The target is a phospholipid/glycerol acyltransferase domain-containing protein from Bacteroidota.

Target sequence: MIKDTPVKIIQWFFIGVEKFLLRHFASVKYLNEPTASEDKGTLVLMNHVSFLDGAIMHNFCRQVLKKRFKVMILEEQLKVFALLKYVGGFSVNRKSRNVIESLEYAAKLLDDPKNAVVIFPQGELYSMHLNRIHFENGLIHVLNKTKKPVQVIFAVFLIDYLDSLKPKARIYLQEYMGENTQSAMQDSYNIFYNDCKKQNRNFHKPPAWVTE

Starting minibinder sequence: SGDDEEDARRIARIRYLLQRTFGAEMEFVRIAEEYRRRGGKDPELRRQYLAAKQDALDKIAVADAELAAAQ

Backbone model:
Amino acid sequence: MIKDTPVKIIQWFFIGVEKFLLRHFASVKYLNEPTASEDKGTLVLMNHVSFLDGAIMHNFCRQVLKKRFKVMILEEQLKVFALLKYVGGFSVNRKSRNVIESLEYAAKLLDDPKNAVVIFPQGELYSMHLNRIHFENGLIHVLNKTKKPVQVIFAVFLIDYLDSLKPKARIYLQEYMGENTQSAMQDSYNIFYNDCKKQNRNFHKPPAWVTE
Amino acid sequence: SGDDEEDARRIARIRYLLQRTFGAEMEFVRIAEEYRRRGGKDPELRRQYLAAKQDALDKIAVADAELAAAQ
């Protein structure tokens, strides 16, 4: 696996890249921002809908959580976008034996309360319009391998244009306080995800006849 | 000072390598998107996709080597 090796000059360059990339959006709003735990590493789980998700989460971890950004990236992608290892990217190869090493590494990162580890539980890019978010098998093993308690935050990224030429990005946030099992987390995420879609449909409160 | 000038040259070279690598990665993303949009079957776009991927990998290798030498 490829481990993250932070380098300050590359991190500084990447903040400039992030600002440039996020100009693609008319707005980027983080909604219901959680209080970052000072005593726990933070696991952030977000739906994966675009190549800009990493920039959104890098900005979120840096400015909202004020924690070091760490992100699990498919190894074949991190080989091409290799500069990401200098700004918190570490690899996963989803072929059976190599997955455990990556999950253990993510758990080690989460034992440090200064770290925020971002994982996209779907493992791939999908539509933001799915009815249900399926968690890849083995995600729960990250939490089973941590030695210290972990703060879990759900993030849901949704986009609308409405009356704008550029997309409006809304990232809905909720701290997860439930049972650390794959079924409980996936079910709770999906309850939140569907609530966020409802909130997002009502963002510009349409007339009642439109929503019927 | 000689040390200050050497540091400035090293920083400028690292910045140049980062900009070059990022440019190659963005070109690869653009071509990869066009290739997928055309159904992932156009032989000319496939050739361009593979060439852009290799160009990004070559530029990353140079940047990695320079950063390793600086540590």
């Amino acid at each position: 696996m490829i481990k993250d090796t932070p380098v300050k000059i590359i991190q500084w360059f990447f903040i400039g890249v992030e600002k440039f990339l996020l100009r693609h959006f008319a707005s980027v709003k983080y909604l219901n921002e959680p209080t970052a735990s000072e005593d726990k590493g933070t696991l952030v789980l977000m739906n994966h809908v675009s190549f800009l998700d990493g920039a959104i989460m890098h900005n979120f971890c840096r400015q909202v959580l004020k924690k070091r950004f760490k992100v699990m990236i498919l190894e074949e992608q991190l080989k091409v976008f290799a500069l990401l290892k200098y700004v918190g990217g570490f690899s996963v190869n989803r072929k059976s034996r190599n997955v455990i090493e990556s999950l253990e590494y993510a758990a080690k990162l989460l034992d440090d309360p200064k770290n925020a580890v971002v994982i996209f539980p779907q493992g791939e890019l999908y539509s933001m319009h799915l009815n249900r978010i399926h968690f890849e098998n083995g995600l729960i093993h990250v939490l089973n391998k941590t030695k210290k308690p972990v703060q879990v935050i759900f993030a849901v990224f949704l986009i609308d244009y409405l009356d704008s030429l550029k997309p409006k990005a809304r990232i809905y946030l909720q701290e997860y306080m439930g049972e650390n099992t794959q079924s409980a987390m996936q079910d709770s995420y999906n309850i939140f995800y569907n609530d966020c879609k409802k909130q997002n449909r009502n963002f510009h409160k349409p007339p009642a006849w439109v929503t019927e | 000072s000689g040390d200050d000038e050497e540091d400035a040259r090293r920083i400028a070279r690292i910045r140049y390598l980062l900009q070059r690598t990022f440019g190659a990665e963005m070109e690869f993303v653009r071509i990869a998107e066009e290739y997928r949009r055309r159904g992932g079957k156009d032989p000319e776009l496939r050739r361009q996709y593979l060439a852009a991927k290799q160009d990004a990998l070559d530029k990353i290798a140079v940047a990695d080597a320079e950063l390793a030498a600086a540590q």

Every structure and binding outcome described here is predicted by computation rather than measured.

## Step 1: L67V

L67, in the binder's second helix, rests against target I10 and Y86. The predicted binding verdict on L67V: improved. Valine keeps both contacts and adds target V7, so a shorter hydrophobic side chain may fit more comfortably here. This variant becomes the parent sequence, the best so far and the basis for further replacement.

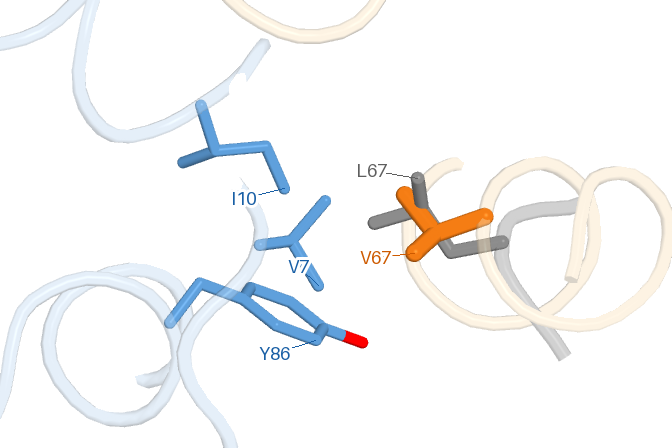
L67V beside target V7, I10 and Y86, with the old side chain gray, the new one orange and target residues blue. Throughout, dashed lines are the polar contacts of just the one model drawn; the description keeps to bonds found in a majority of the models.

## Step 2: L18S

In the binder's first helix, L18 touches target I10, F13 and L83. The outcome of L18S is a large loss of predicted binding. No reliable bound arrangement emerges, probably because serine is too small and polar to cover this hydrophobic patch. The parent sequence stands.

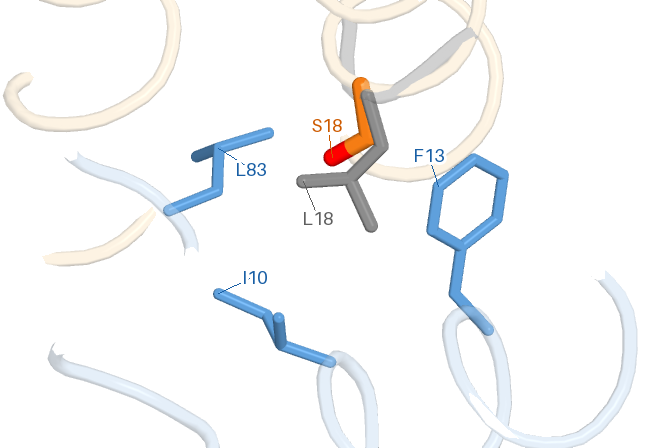
L18S overlaid on the parent pose, with target I10, F13 and L83.

## Step 3: E25L

Binder E25, also in the first helix, lies against target F81. The takeaway for E25L is that modelled binding deteriorates sharply, and glutamate stays. The variant cannot be placed with confidence. Leucine would ordinarily suit an aromatic neighbour, so the contacts do not explain the loss.

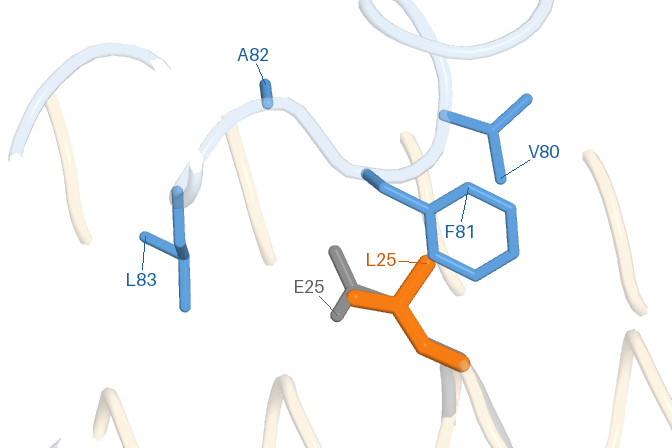
E25L overlaid on the parent pose, with target V80, F81, A82 and L83.

## Step 4: E25R

E25R reverses the charge of the same binder residue beside target F81. Its status: predicted affinity greatly diminished versus the parent sequence, which is retained. Again the binder's placement is uncertain. Arginine's length or positive charge may be unsuitable here.

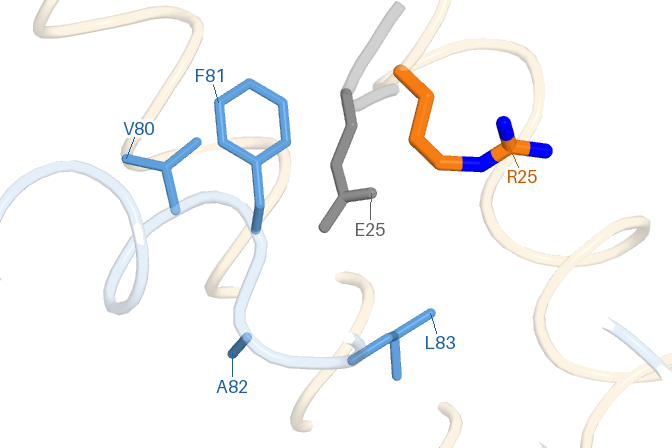
E25R overlaid on the parent pose, with target V80, F81, A82 and L83.

## Step 5: R15L and L18T

Both replacements fall in the binder's first helix, where R15 has no consistent target contact and L18 meets target I10, F13 and L83. Relative to the parent sequence, the pair is predicted to bind far better, and both are carried forward.

L15 reaches target I9 and F13, while T18 keeps leucine's partners. Elsewhere, binder I14 gains target I10, binder F22 gains target F14, and binder E25 hydrogen-bonds to the backbone of target A82. L15 plausibly extends the hydrophobic face, and threonine's methyl group may preserve packing that serine cannot, but neither replacement can be credited alone.

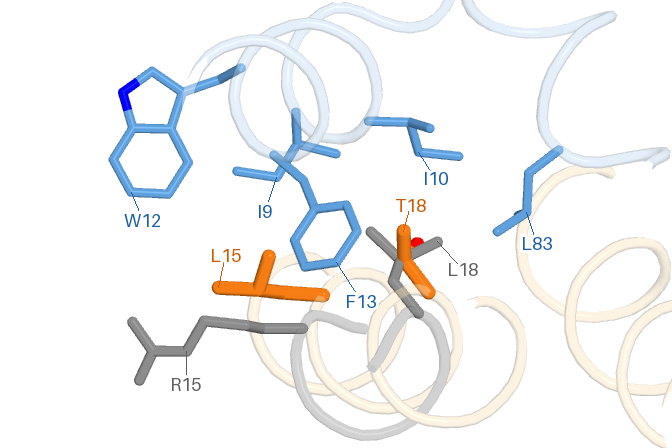
R15L and L18T with target I9, I10, W12, F13 and L83.

## Step 6: I11Q

I11, in the binder's first helix, presses against target I9. The computed verdict on I11Q: binding improved, so the replacement is kept. Glutamine only grazes I9. A polar residue may suit this edge of the interface, although the contacts offer no clear explanation.

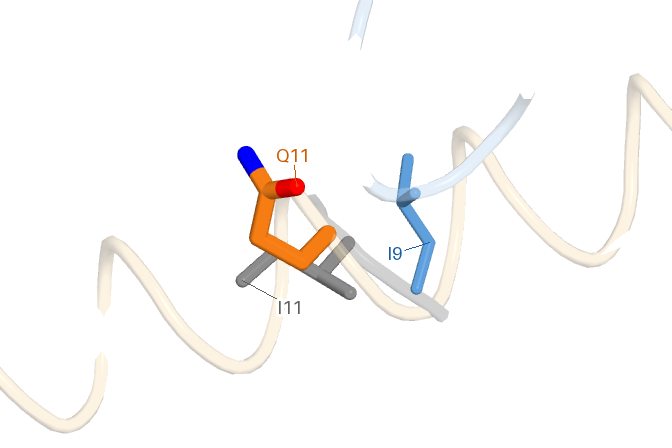
I11Q with target I9.

## Step 7: E25L and I60V

Binder E25 now touches target F81 and L83 and hydrogen-bonds to A82, while I60, in the second helix, meets target A82 and L83. The outcome of E25L with I60V is no real change in predicted binding, and the parent sequence stays.

L25 contacts target V80 and F81, V60 keeps only A82, and binder T18 loses target L83. New packing may offset the lost contacts. The contrast with step 3 suggests that the effect of E25L depends on the surrounding sequence.

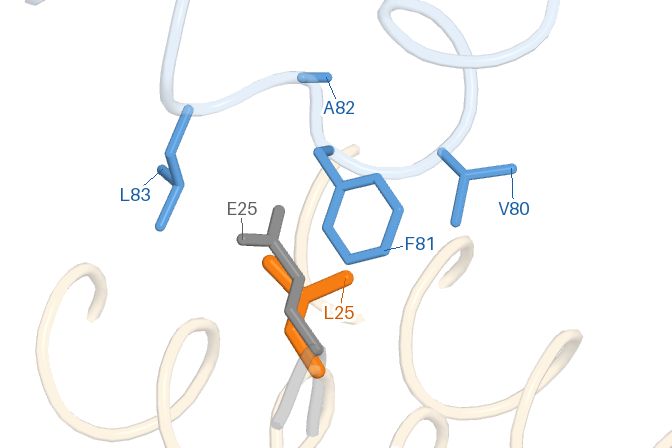
E25L with target V80, F81, A82 and L83.

## Step 8: K53D

K53, in the binder's second helix, leans on target V80. The takeaway for K53D is that expected binding deteriorates severely, so lysine remains. No dependable complex is modelled. Aspartate reverses the charge and lacks the long hydrocarbon stem that probably lets lysine cover V80.

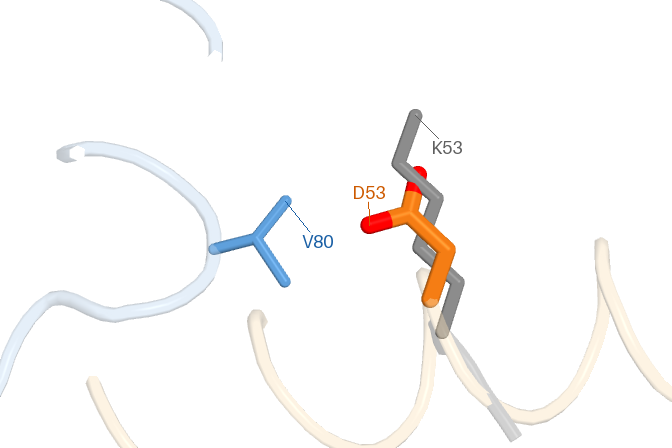
K53D overlaid on the parent pose, with target V80.

## Step 9: D64Y and Q71W

D64, in the binder's second helix, forms a salt bridge with target K85 and a hydrogen bond to Y86. The binder's terminal Q71 just brushes target V7. The status of D64Y with Q71W: predicted affinity much diminished, and neither is kept. The binder has no well-defined placement. Losing aspartate's polar interactions is a plausible cause, though the bulky tryptophan could also contribute.

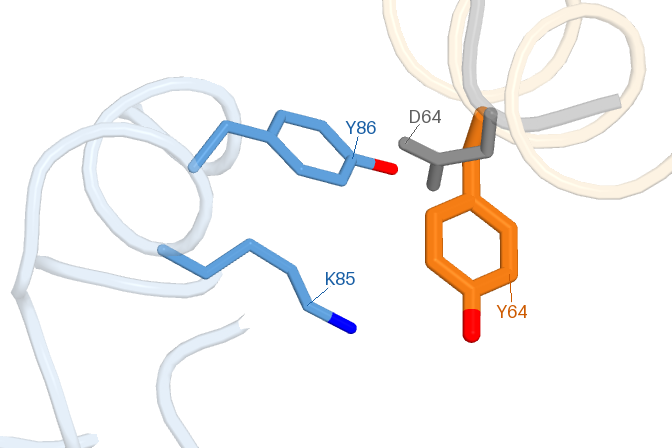
D64Y with target K85 and Y86.

## Step 10: I14V and V67A

These replacements shorten a side chain on each binder helix: I14 touches target I9 and I10, and V67 now touches only target Y86. Relative to the parent sequence, the pair is expected to bind far worse, and it is set aside.

V14 retains only I10, and A67 makes no lasting contact. The binder shifts, and its E25 loses the hydrogen bond to target A82. Trimming both residues probably leaves too little packing to hold the helices in position.

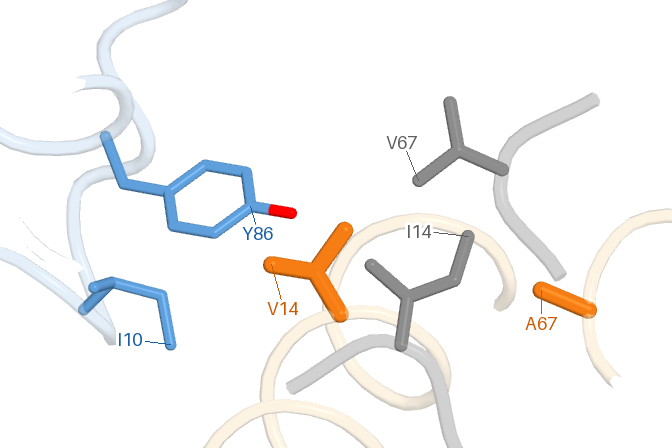
I14V and V67A with target I10 and Y86, the old binder overlaid on the new pose.

## Step 11: V67Y

V67Y puts an aromatic ring where the binder's valine meets target Y86. The predicted verdict: binding greatly worsened, so valine stays. No convincing bound position is found. Together with valine's advantage over leucine, this suggests that space here is limited.

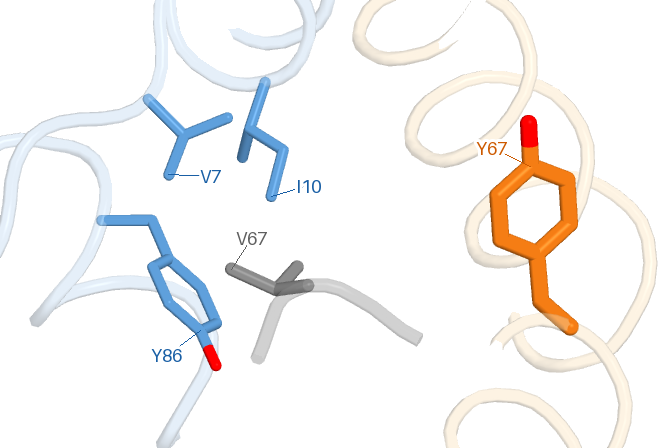
V67Y overlaid on the parent pose, with target V7, I10 and Y86.

## Step 12: F22W and K53M

F22, in the binder's first helix, nestles against target F13, F14 and V17, while binder K53 contacts target V80. The outcome of F22W with K53M is a large loss of computed binding, and both are dropped. The complex is too uncertain to interpret. Tryptophan may crowd its neighbours, lysine's charge may matter, or both.

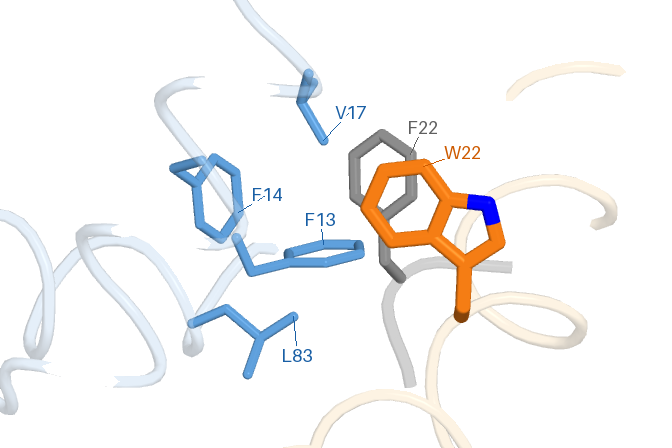
F22W overlaid on the parent pose, with target F13, F14, V17 and L83.

## Step 13: E25D and I60G

Binder E25 contacts target F81, L83 and the backbone of A82, and binder I60 rests on target A82 and L83. The takeaway for E25D with I60G is that predicted binding improves, and both enter the parent sequence.

D25 keeps only F81, and G60 scarcely reaches A82. However, binder M26 now meets target F51, and binder L57 meets target V80. The smaller side chains may let neighbouring residues settle closer, though their separate contributions are unknown.

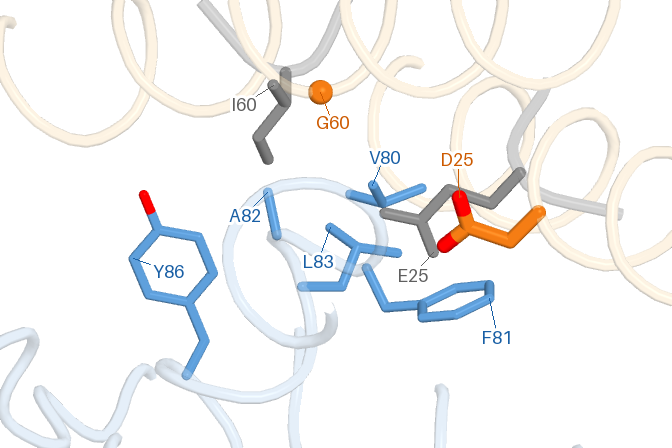
E25D and I60G with target V80, F81, A82, L83 and Y86.

## Step 14: D42S and A56F

D42 lies in a binder loop without regular target contact, and A56, in the second helix, skims target V80. The status of D42S with A56F: modelled affinity far below that of the parent sequence, which is retained.

S42 makes no steady contact either. F56 packs against V80, but binder D25 and F28 lose target F81, and binder M26 loses target F51. The ring may wedge the surfaces apart, although an effect of the loop replacement cannot be excluded.

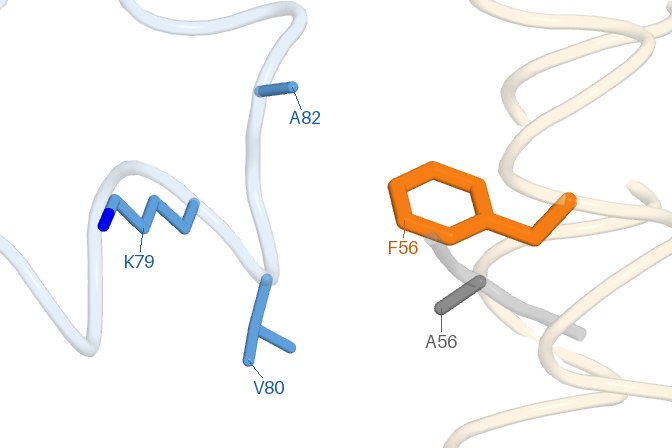
A56F with target K79, V80 and A82.

## Step 15: K53G

K53G removes the binder's lysine side chain from beside target V80. Relative to the parent sequence, it is predicted to bind far worse and is not adopted. No trustworthy pose results. Glycine offers V80 no side chain and may also loosen the second helix.

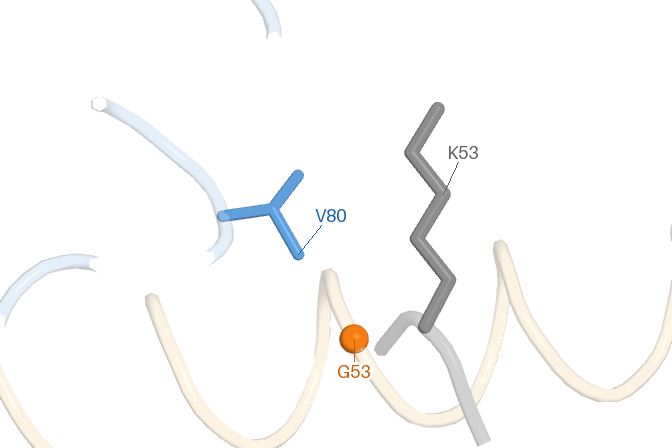
K53G overlaid on the parent pose, with target V80.

## What the predictions favor

The best design combines I11Q, R15L, L18T, E25D, I60G and L67V, and is predicted to bind far better than the start, with a confidently modelled interface.

Final sequence: SGDDEEDARRQARILYLTQRTFGADMEFVRIAEEYRRRGGKDPELRRQYLAAKQDALDKGAVADAEVAAAQ

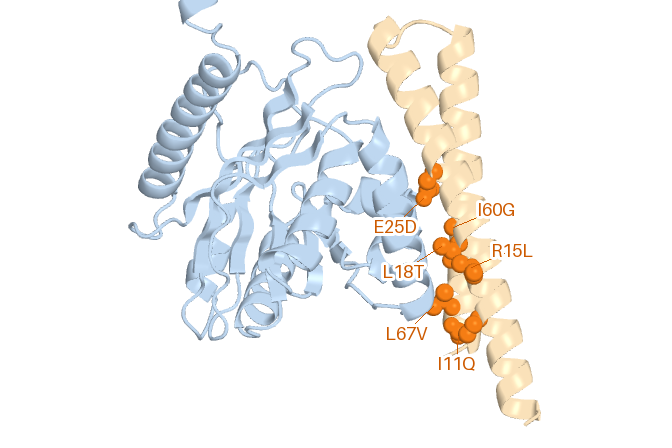
The final complex, with the target pale blue, the binder pale orange and side chains that differ from the start as orange spheres.

The predictions favor a largely hydrophobic first helix. Binder I14, L15, T18 and F22 cover the target surface formed by I9, I10, W12, F13, F14 and V17, while binder M26, F28 and V29 engage target F51, V80 and F81. On the second helix, they favor the long, positive K53 beside target V80, the acidic D64 facing target K85 and Y86, and the compact V67 against Y86. They also favor polar glutamine at binder position 11, and a short acid at 25 paired with glycine at 60.

The predictions argue against serine at binder position 18, arginine at 25, aspartate or glycine at 53, tyrosine at 67, and shortening 14 and 67 together. Added aromatic bulk at 22, 56 or 64 also warrants caution, though each appears only alongside another replacement.